# Reading a gluconokinase minibinder, mutant by mutant

Target, bacterial gluconokinase: MKIVVMGVTSTGKTEIGRRLAYALDGRFVDGDDLHPNHNVDKMARGEPLNDADRLPWLDQIGEVLKQADDTIVVACSALKRSYRDRIRDAAGEVTFVHLTGPKEVIAERMRQRKGHFMPASLLDSQLRTLEEPGPGEVVLKGDITLPAAKLTACILDGLHAANV

Starting minibinder, 90 residues: SEEDLSDEERNRLGAEFGAEIRKVMAKKEEDSEVRLEKALAAVAEYLGKLGLEPAIPETALALREAFPYIETGEEFLDQFREIVKDLWNQ

This is the structural model for those sequences.
Amino acid sequence: MKIVVMGVTSTGKTEIGRRLAYALDGRFVDGDDLHPNHNVDKMARGEPLNDADRLPWLDQIGEVLKQADDTIVVACSALKRSYRDRIRDAAGEVTFVHLTGPKEVIAERMRQRKGHFMPASLLDSQLRTLEEPGPGEVVLKGDITLPAAKLTACILDGLHAANV
Amino acid sequence: SEEDLSDEERNRLGAEFGAEIRKVMAKKEEDSEVRLEKALAAVAEYLGKLGLEPAIPETALALREAFPYIETGEEFLDQFREIVKDLWNQ
Repeated sequence: MKIVVMGVTSTGKTEIGRRLAYALDGRFVDGDDLHPNHNVDKMARGEPLNDADRLPWLDQIGEVLKQADDTIVVACSALKRSYRDRIRDAAGEVTFVHLTGPKEVIAERMRQRKGHFMPASLLDSQLRTLEEPGPGEVVLKGDITLPAAKLTACILDGLHAANV
Repeated sequence: SEEDLSDEERNRLGAEFGAEIRKVMAKKEEDSEVRLEKALAAVAEYLGKLGLEPAIPETALALREAFPYIETGEEFLDQFREIVKDLWNQ
């Protein structure tokens, strides 16, 4: 199985991705670890990436998914349809797992992860950027209000029911 | 202009930005609102020199919201990098 765990910041992509990989006897990869050095250097300076910077990164995510012989789970925000399409174009068949929930739940998690300075405008901007997966996309939704173990079990049931 | 900057020039601009932020945030005798506006001006100048003017408004808004929880130049710079990551590098 080839899985991308997506969603806005602080929805638990890394934790759920690791749990899924473990339960499926697969490998977990953090998509942020796949950036080329040019992007890593820009991010270290605090420079925003542009679309030209993202394309090789998205292609590398797709290539890692394509080359996997066994189950692989990649964490990547993948907020725009064009990003998800780019990954699919490089990888072939991929199941996206969209971790989502009420804004207040996400905001509380952001506060816990980053201490007590949580910009409300930051989450608002990510939610505005998010293009909800629509018809014609293979996507499972994960309710982040569930405890991690129950959320993982629900996603596993969804993966088996979708025959993936 | 953005495409004309070498990696060496980008590193120098980043170091100058960091130094300016540390200097601004160290002046505890100044009013916190004055320190914030000077820090945001430094952010705007840095992003402007990189040709990234479109990134300034949302980055500044998020930094303004976070500022009550920031005490040092290092904390400001850490928060700046996290905000840019979450706004623009996803």

The site includes two target stretches, around Arg45 to Pro48 and Phe117 to Arg128. The binder's helices lie against them, while its tail reaches toward target Ser77. Every binding verdict here comes from a prediction, as does every structure; nothing is measured. Each mutant is built on the current lead, the best design so far, and compared with it.

## W88K

Q: Which is predicted to bind more tightly, the W88K mutant or the starting design?

A: The starting design. Binder Trp88 rests against target Pro48 and hydrogen-bonds through its backbone to target Arg54. With lysine, the binder cannot be placed reliably, perhaps because a flexible, charged chain poorly replaces a ring against proline.

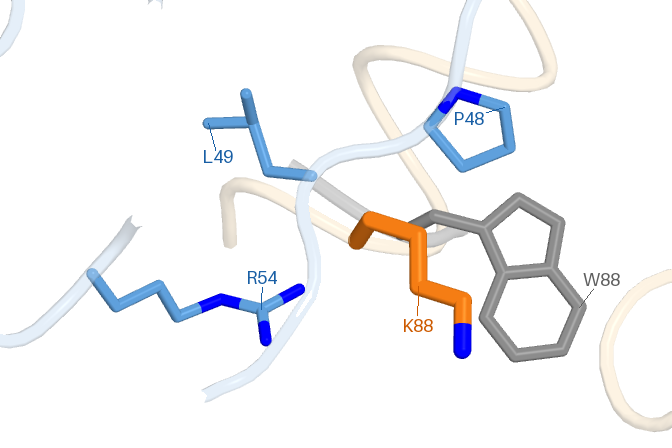
W88K, with the old side chain gray, the new one orange, and target Pro48, Leu49 and Arg54 blue. The close-ups each come from a single predicted structure, whose polar contacts are dashed; the description keeps to bonds found in a majority of the models.

## L50R

Q: Is modelled binding tighter, looser or the same with L50R?

A: Much looser. Binder Leu50 lies against target Glu47. Arginine might seem a natural partner for that acid, but the mutant has no dependable docking arrangement. The position may need compact, nonpolar packing.

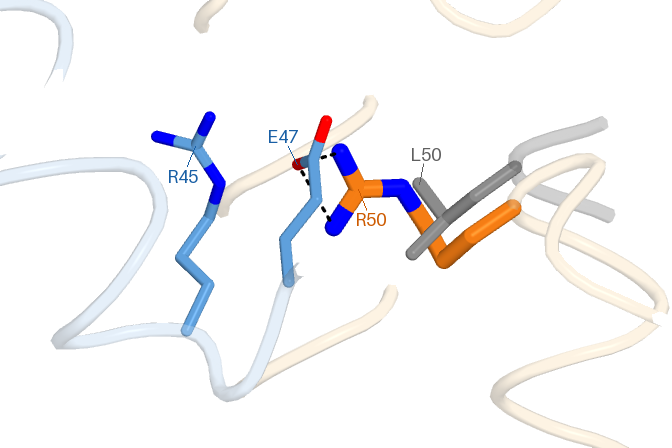
L50R beside target Arg45 and Glu47.

## Q90Y

Q: Does predicted binding rise after Q90Y?

A: No, it stays about flat, and glutamine remains. Binder Gln90 hydrogen-bonds to target Ser77. Tyrosine trades that for a backbone bond to target Arg54 and contact with target Arg54, Leu79, Tyr83 and Thr129, apparently an even exchange.

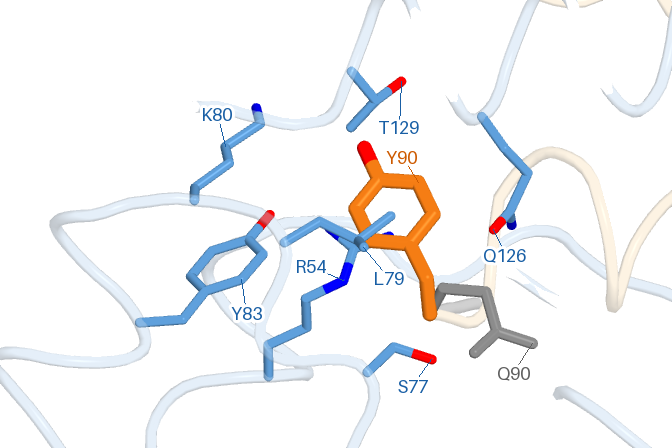
Q90Y among target Arg54, Ser77, Leu79, Tyr83 and Thr129.

## E58Y

Q: What happens to computed affinity when E58Y is introduced?

A: It falls sharply. Binder Glu58, on helix 3, forms a salt bridge with target Arg128 and a hydrogen bond with target Ser125. Tyrosine leaves the binding mode uncertain, plausibly because it lacks the negative charge.

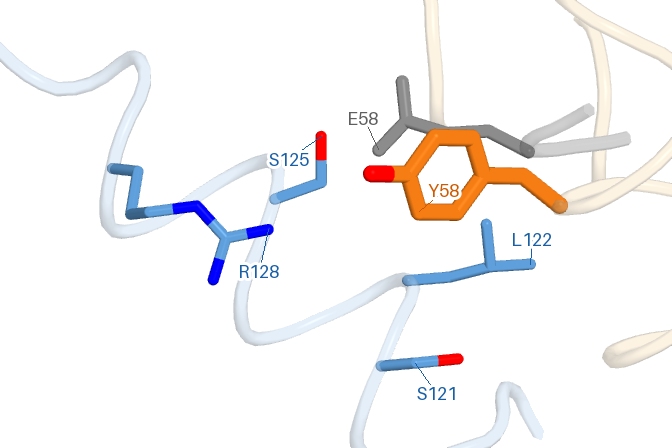
E58Y near target Ser125 and Arg128.

## E3K

Q: What's the predicted binding verdict on E3K?

A: Favorable, and this mutant becomes the current lead. Neither residue at binder position 3 holds a lasting target contact. Neighboring Glu2 gains a hydrogen bond to target Asn50 but also approaches the target's acidic Glu47 and Asp53. Lysine may ease that repulsion, though the contacts don't establish it.

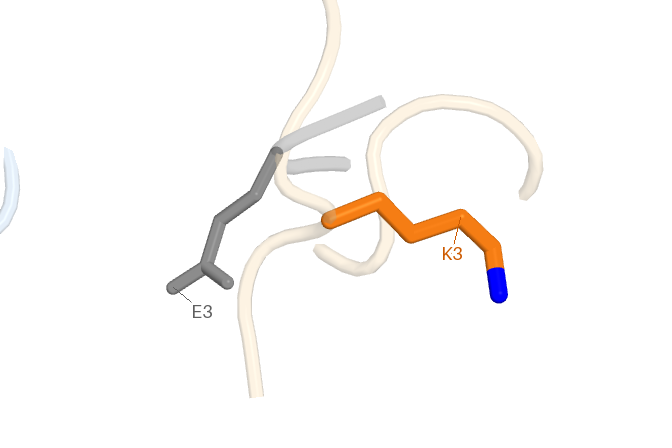
E3K, with no target residue close enough to draw.

## L87Q

Q: Which should bind more tightly in the model, L87Q or the current lead?

A: The current lead, by a wide margin. Binder Leu87, on helix 4, meets target Leu122 in a hydrophobic pairing. Glutamine yields no trustworthy placement, suggesting that a polar amide is unwelcome here.

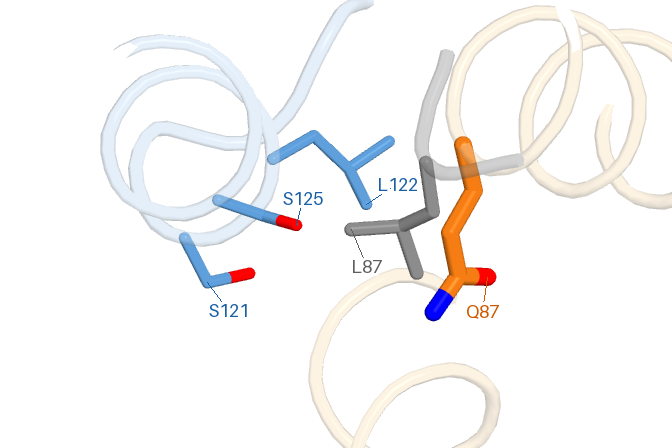
L87Q facing target Ser121, Leu122 and Ser125.

## Q90V

Q: Does Q90V give tighter, looser or unchanged predicted binding?

A: Tighter, and the substitution is kept. In the current lead, binder Gln90 touches target Leu79. Valine retains that contact, adds target Thr129, and makes backbone-to-backbone hydrogen bonds with target Ala78 and Leu79. Its branched shape favors an extended backbone, which may help this pairing. Elsewhere, binder Ala55 reaches target Pro48, while binder Glu82 loses a salt bridge to target Lys114.

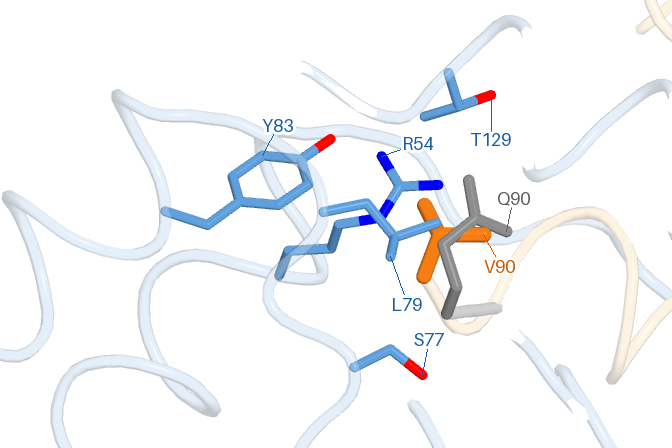
Q90V near target Ser77, Leu79 and Thr129.

## L47Y and D86I

Q: Does computed binding rise after L47Y and D86I together?

A: Yes, greatly, and both carry forward. Binder Tyr47 keeps leucine's contact with target Pro48 and adds a hydrogen bond to the backbone of target Gly46. Binder Ile86 retains aspartate's contact with target Leu122 and backbone bond to target Gln126, and also nestles against target Thr9, Met118 and Gln126. Either the new bond or the broader packing could help; this pair cannot separate them.

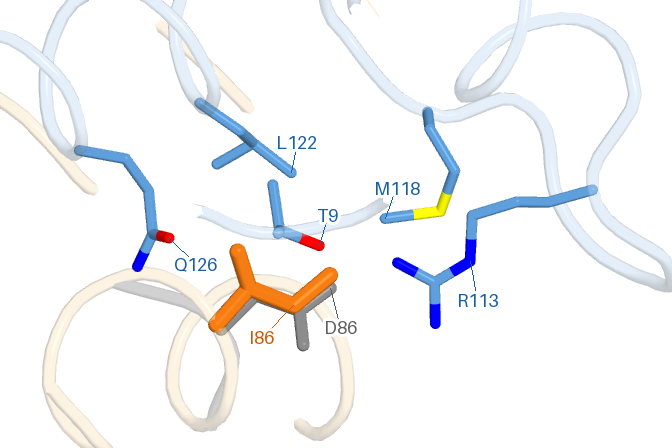
D86I among target Thr9, Met118, Leu122 and Gln126.

## V90K

Q: What happens to predicted affinity with V90K?

A: It falls. Binder Lys90 finds a salt bridge with target Asp32 but gives up valine's backbone pairing and its contacts with target Leu79, Tyr83 and Thr129. The charge pair apparently cannot repay those losses.

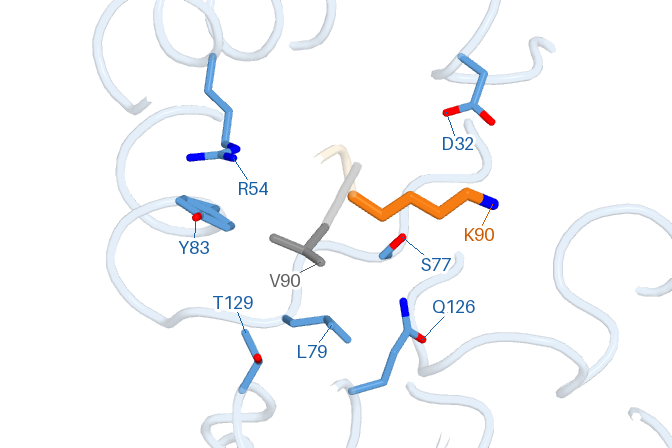
V90K with target Asp32, Leu79, Tyr83 and Thr129.

## Y69R and V90F

Q: What's the modelled binding verdict on Y69R with V90F?

A: No real change, so neither is kept. Binder Arg69 leans on target Phe117 as tyrosine does. Binder Phe90 loses the backbone pairing but keeps valine's packing partners and adds target Arg54, which may compensate.

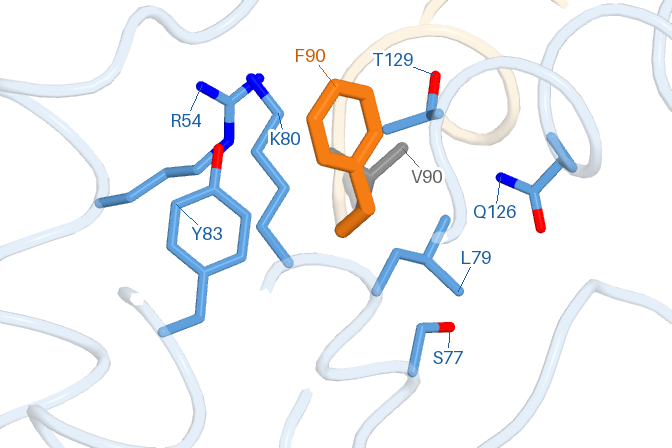
V90F among target Arg54, Leu79, Tyr83 and Thr129.

## F80A and V84Y

Q: Which is expected to bind more tightly, the F80A and V84Y mutant or the current lead?

A: The current lead, by far. Binder Phe80 covers target Gly46, a contact alanine cannot sustain. Binder Val84 touches target Gly46, Glu47 and Pro48, whereas tyrosine misses Glu47. A close fit over this loop probably matters, though either substitution could be responsible.

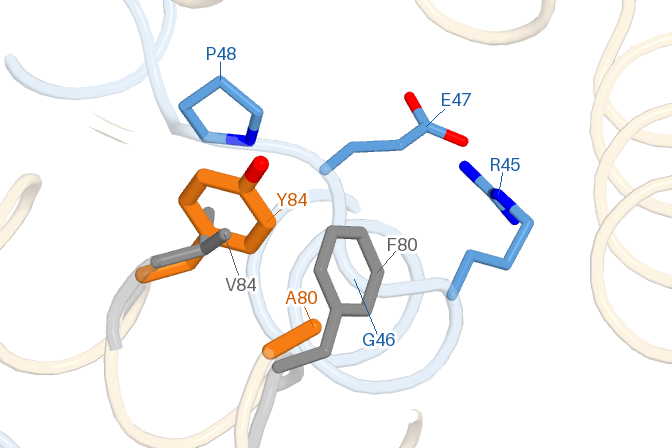
F80A and V84Y beside target Gly46, Glu47 and Pro48.

## W88P

Q: Is predicted binding tighter, looser or the same with W88P?

A: Far looser. No convincing complex emerges once binder Trp88, the partner of target Pro48 and Arg54, is replaced. Proline may distort helix 4, but lysine also fares poorly, pointing to the lost aromatic ring as a shared cause.

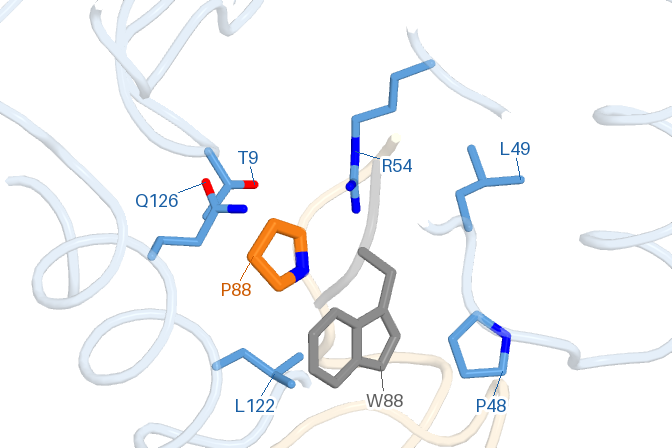
W88P laid onto the current lead's pose, near target Pro48, Leu49 and Arg54.

## R81H and I86Q

Q: Does modelled binding rise after R81H and I86Q?

A: No, it stays level, and the current lead stands. Binder His81 replaces arginine's packing against target Ala44 with a hydrogen bond to its backbone. Binder Gln86 still touches target Met118 and Leu122, and hydrogen-bonds to target Thr9 and Gln126. Polar bonds may stand in for lost packing.

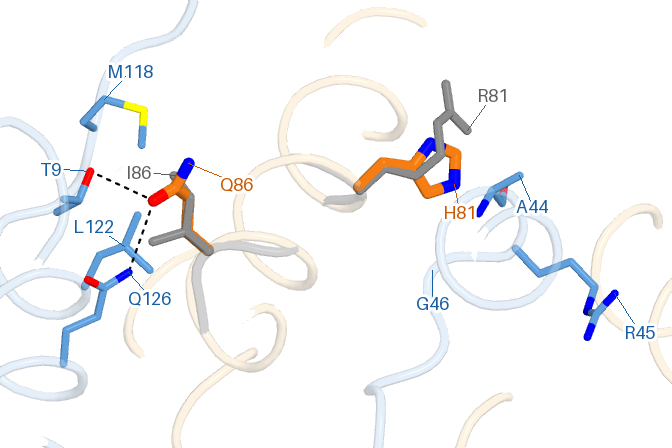
R81H and I86Q with target Thr9, Ala44, Met118, Leu122 and Gln126.

## Y47W

Q: What does Y47W do to computed affinity?

A: It lowers it. Binder Trp47 keeps tyrosine's contacts with target Gly46 and Pro48, so these don't explain the drop. The larger ring may shift helix 3, where binder Leu52, Glu58 and Glu65 lose interactions with target Glu47, Ser125 and Ser121, respectively.

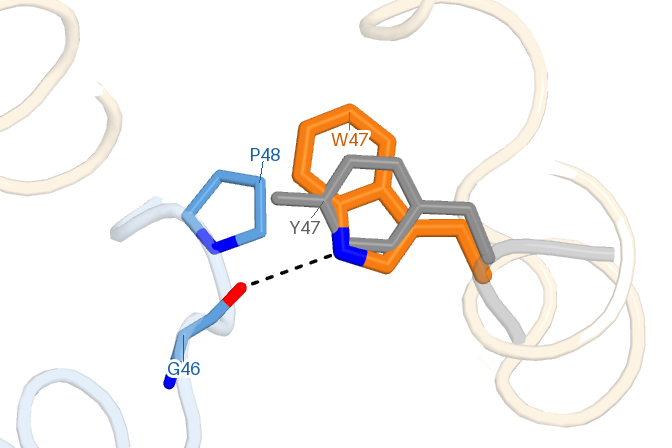
Y47W beside target Gly46 and Pro48.

## E82V and L87A

Q: What's the predicted binding verdict on E82V with L87A?

A: Indifferent, and neither is adopted. Binder Val82 reaches target His116, where glutamate has no stable contact, while binder Ala87 only grazes leucine's partner, target Leu122. The gain may offset the loss, or position 87 may tolerate shrinking better than becoming polar.

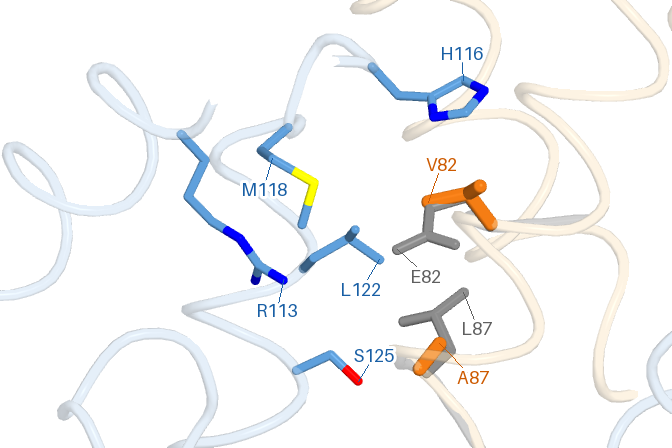
E82V and L87A near target His116 and Leu122.

## Q79Y and I86L

Q: Which is predicted to bind more tightly, the Q79Y and I86L mutant or the current lead?

A: They look equivalent, so the current lead stays. Binder Tyr79 keeps glutamine's contact with target His116 and bond to the backbone of target Phe117, and spreads over target Phe117 and Met118. Binder Leu86 loses isoleucine's packing against target Thr9 and Gln126. The effects may cancel, or both be small.

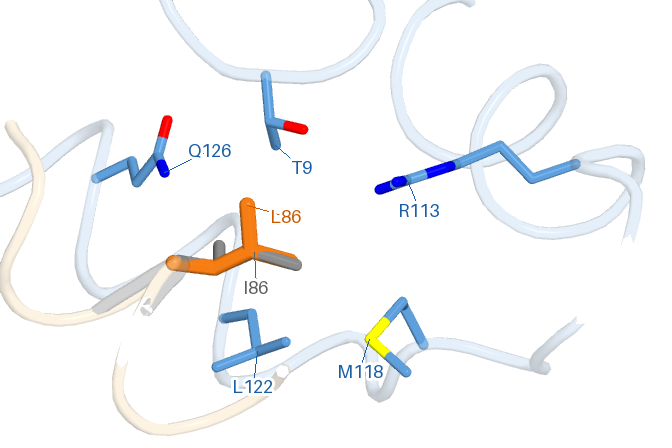
I86L among target Thr9, Met118, Leu122 and Gln126.

## Y46D and R81Y

Q: Is computed binding tighter, looser or the same with Y46D and R81Y?

A: Much looser. Binder Tyr46 hydrogen-bonds to the backbone of target Arg45. The shorter aspartate loses that link, and binder Asn11 also lets go of the same arginine. Binder position 81 meanwhile switches from target Ala44 to Gly46. A weaker hold on target Arg45 is a plausible cause, but neither substitution is tested alone.

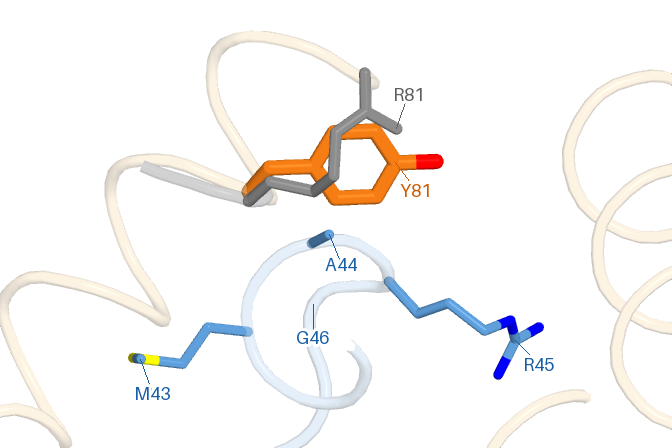
R81Y near target Ala44, Arg45 and Gly46.

## The final design

The best design carries E3K, L47Y, D86I and Q90V, and is predicted to bind far better than the start.

Final sequence: SEKDLSDEERNRLGAEFGAEIRKVMAKKEEDSEVRLEKALAAVAEYYGKLGLEPAIPETALALREAFPYIETGEEFLDQFREIVKILWNV

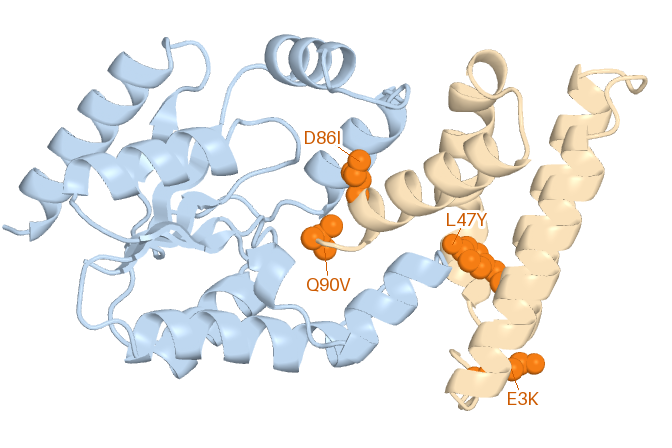
The final complex, target pale blue and binder pale orange, with side chains that differ from the start as orange spheres.

## What this target wants

The predictions favor a snug wrap around the target's Arg45 to Pro48 stretch. On the binder, that means tyrosines at 46 and 47 to bond with the target backbone, and hydrophobic Leu50, Phe80, Val84 and Trp88 to cover it, though the evidence for 46, 80 and 84 comes from paired substitutions.

Across the site, they favor binder Glu58 opposite target Arg128, a nonpolar residue at 87, and an uncharged one at 86, where isoleucine, leucine and glutamine all appear workable. At the binder's ends, they prefer lysine to glutamate at 3, and valine at 90, with phenylalanine a possible alternative.

They disfavor positive charges at binder positions 50, 88 and 90, proline at 88, glutamine at 87, tyrosine at 58 and tryptophan at 47.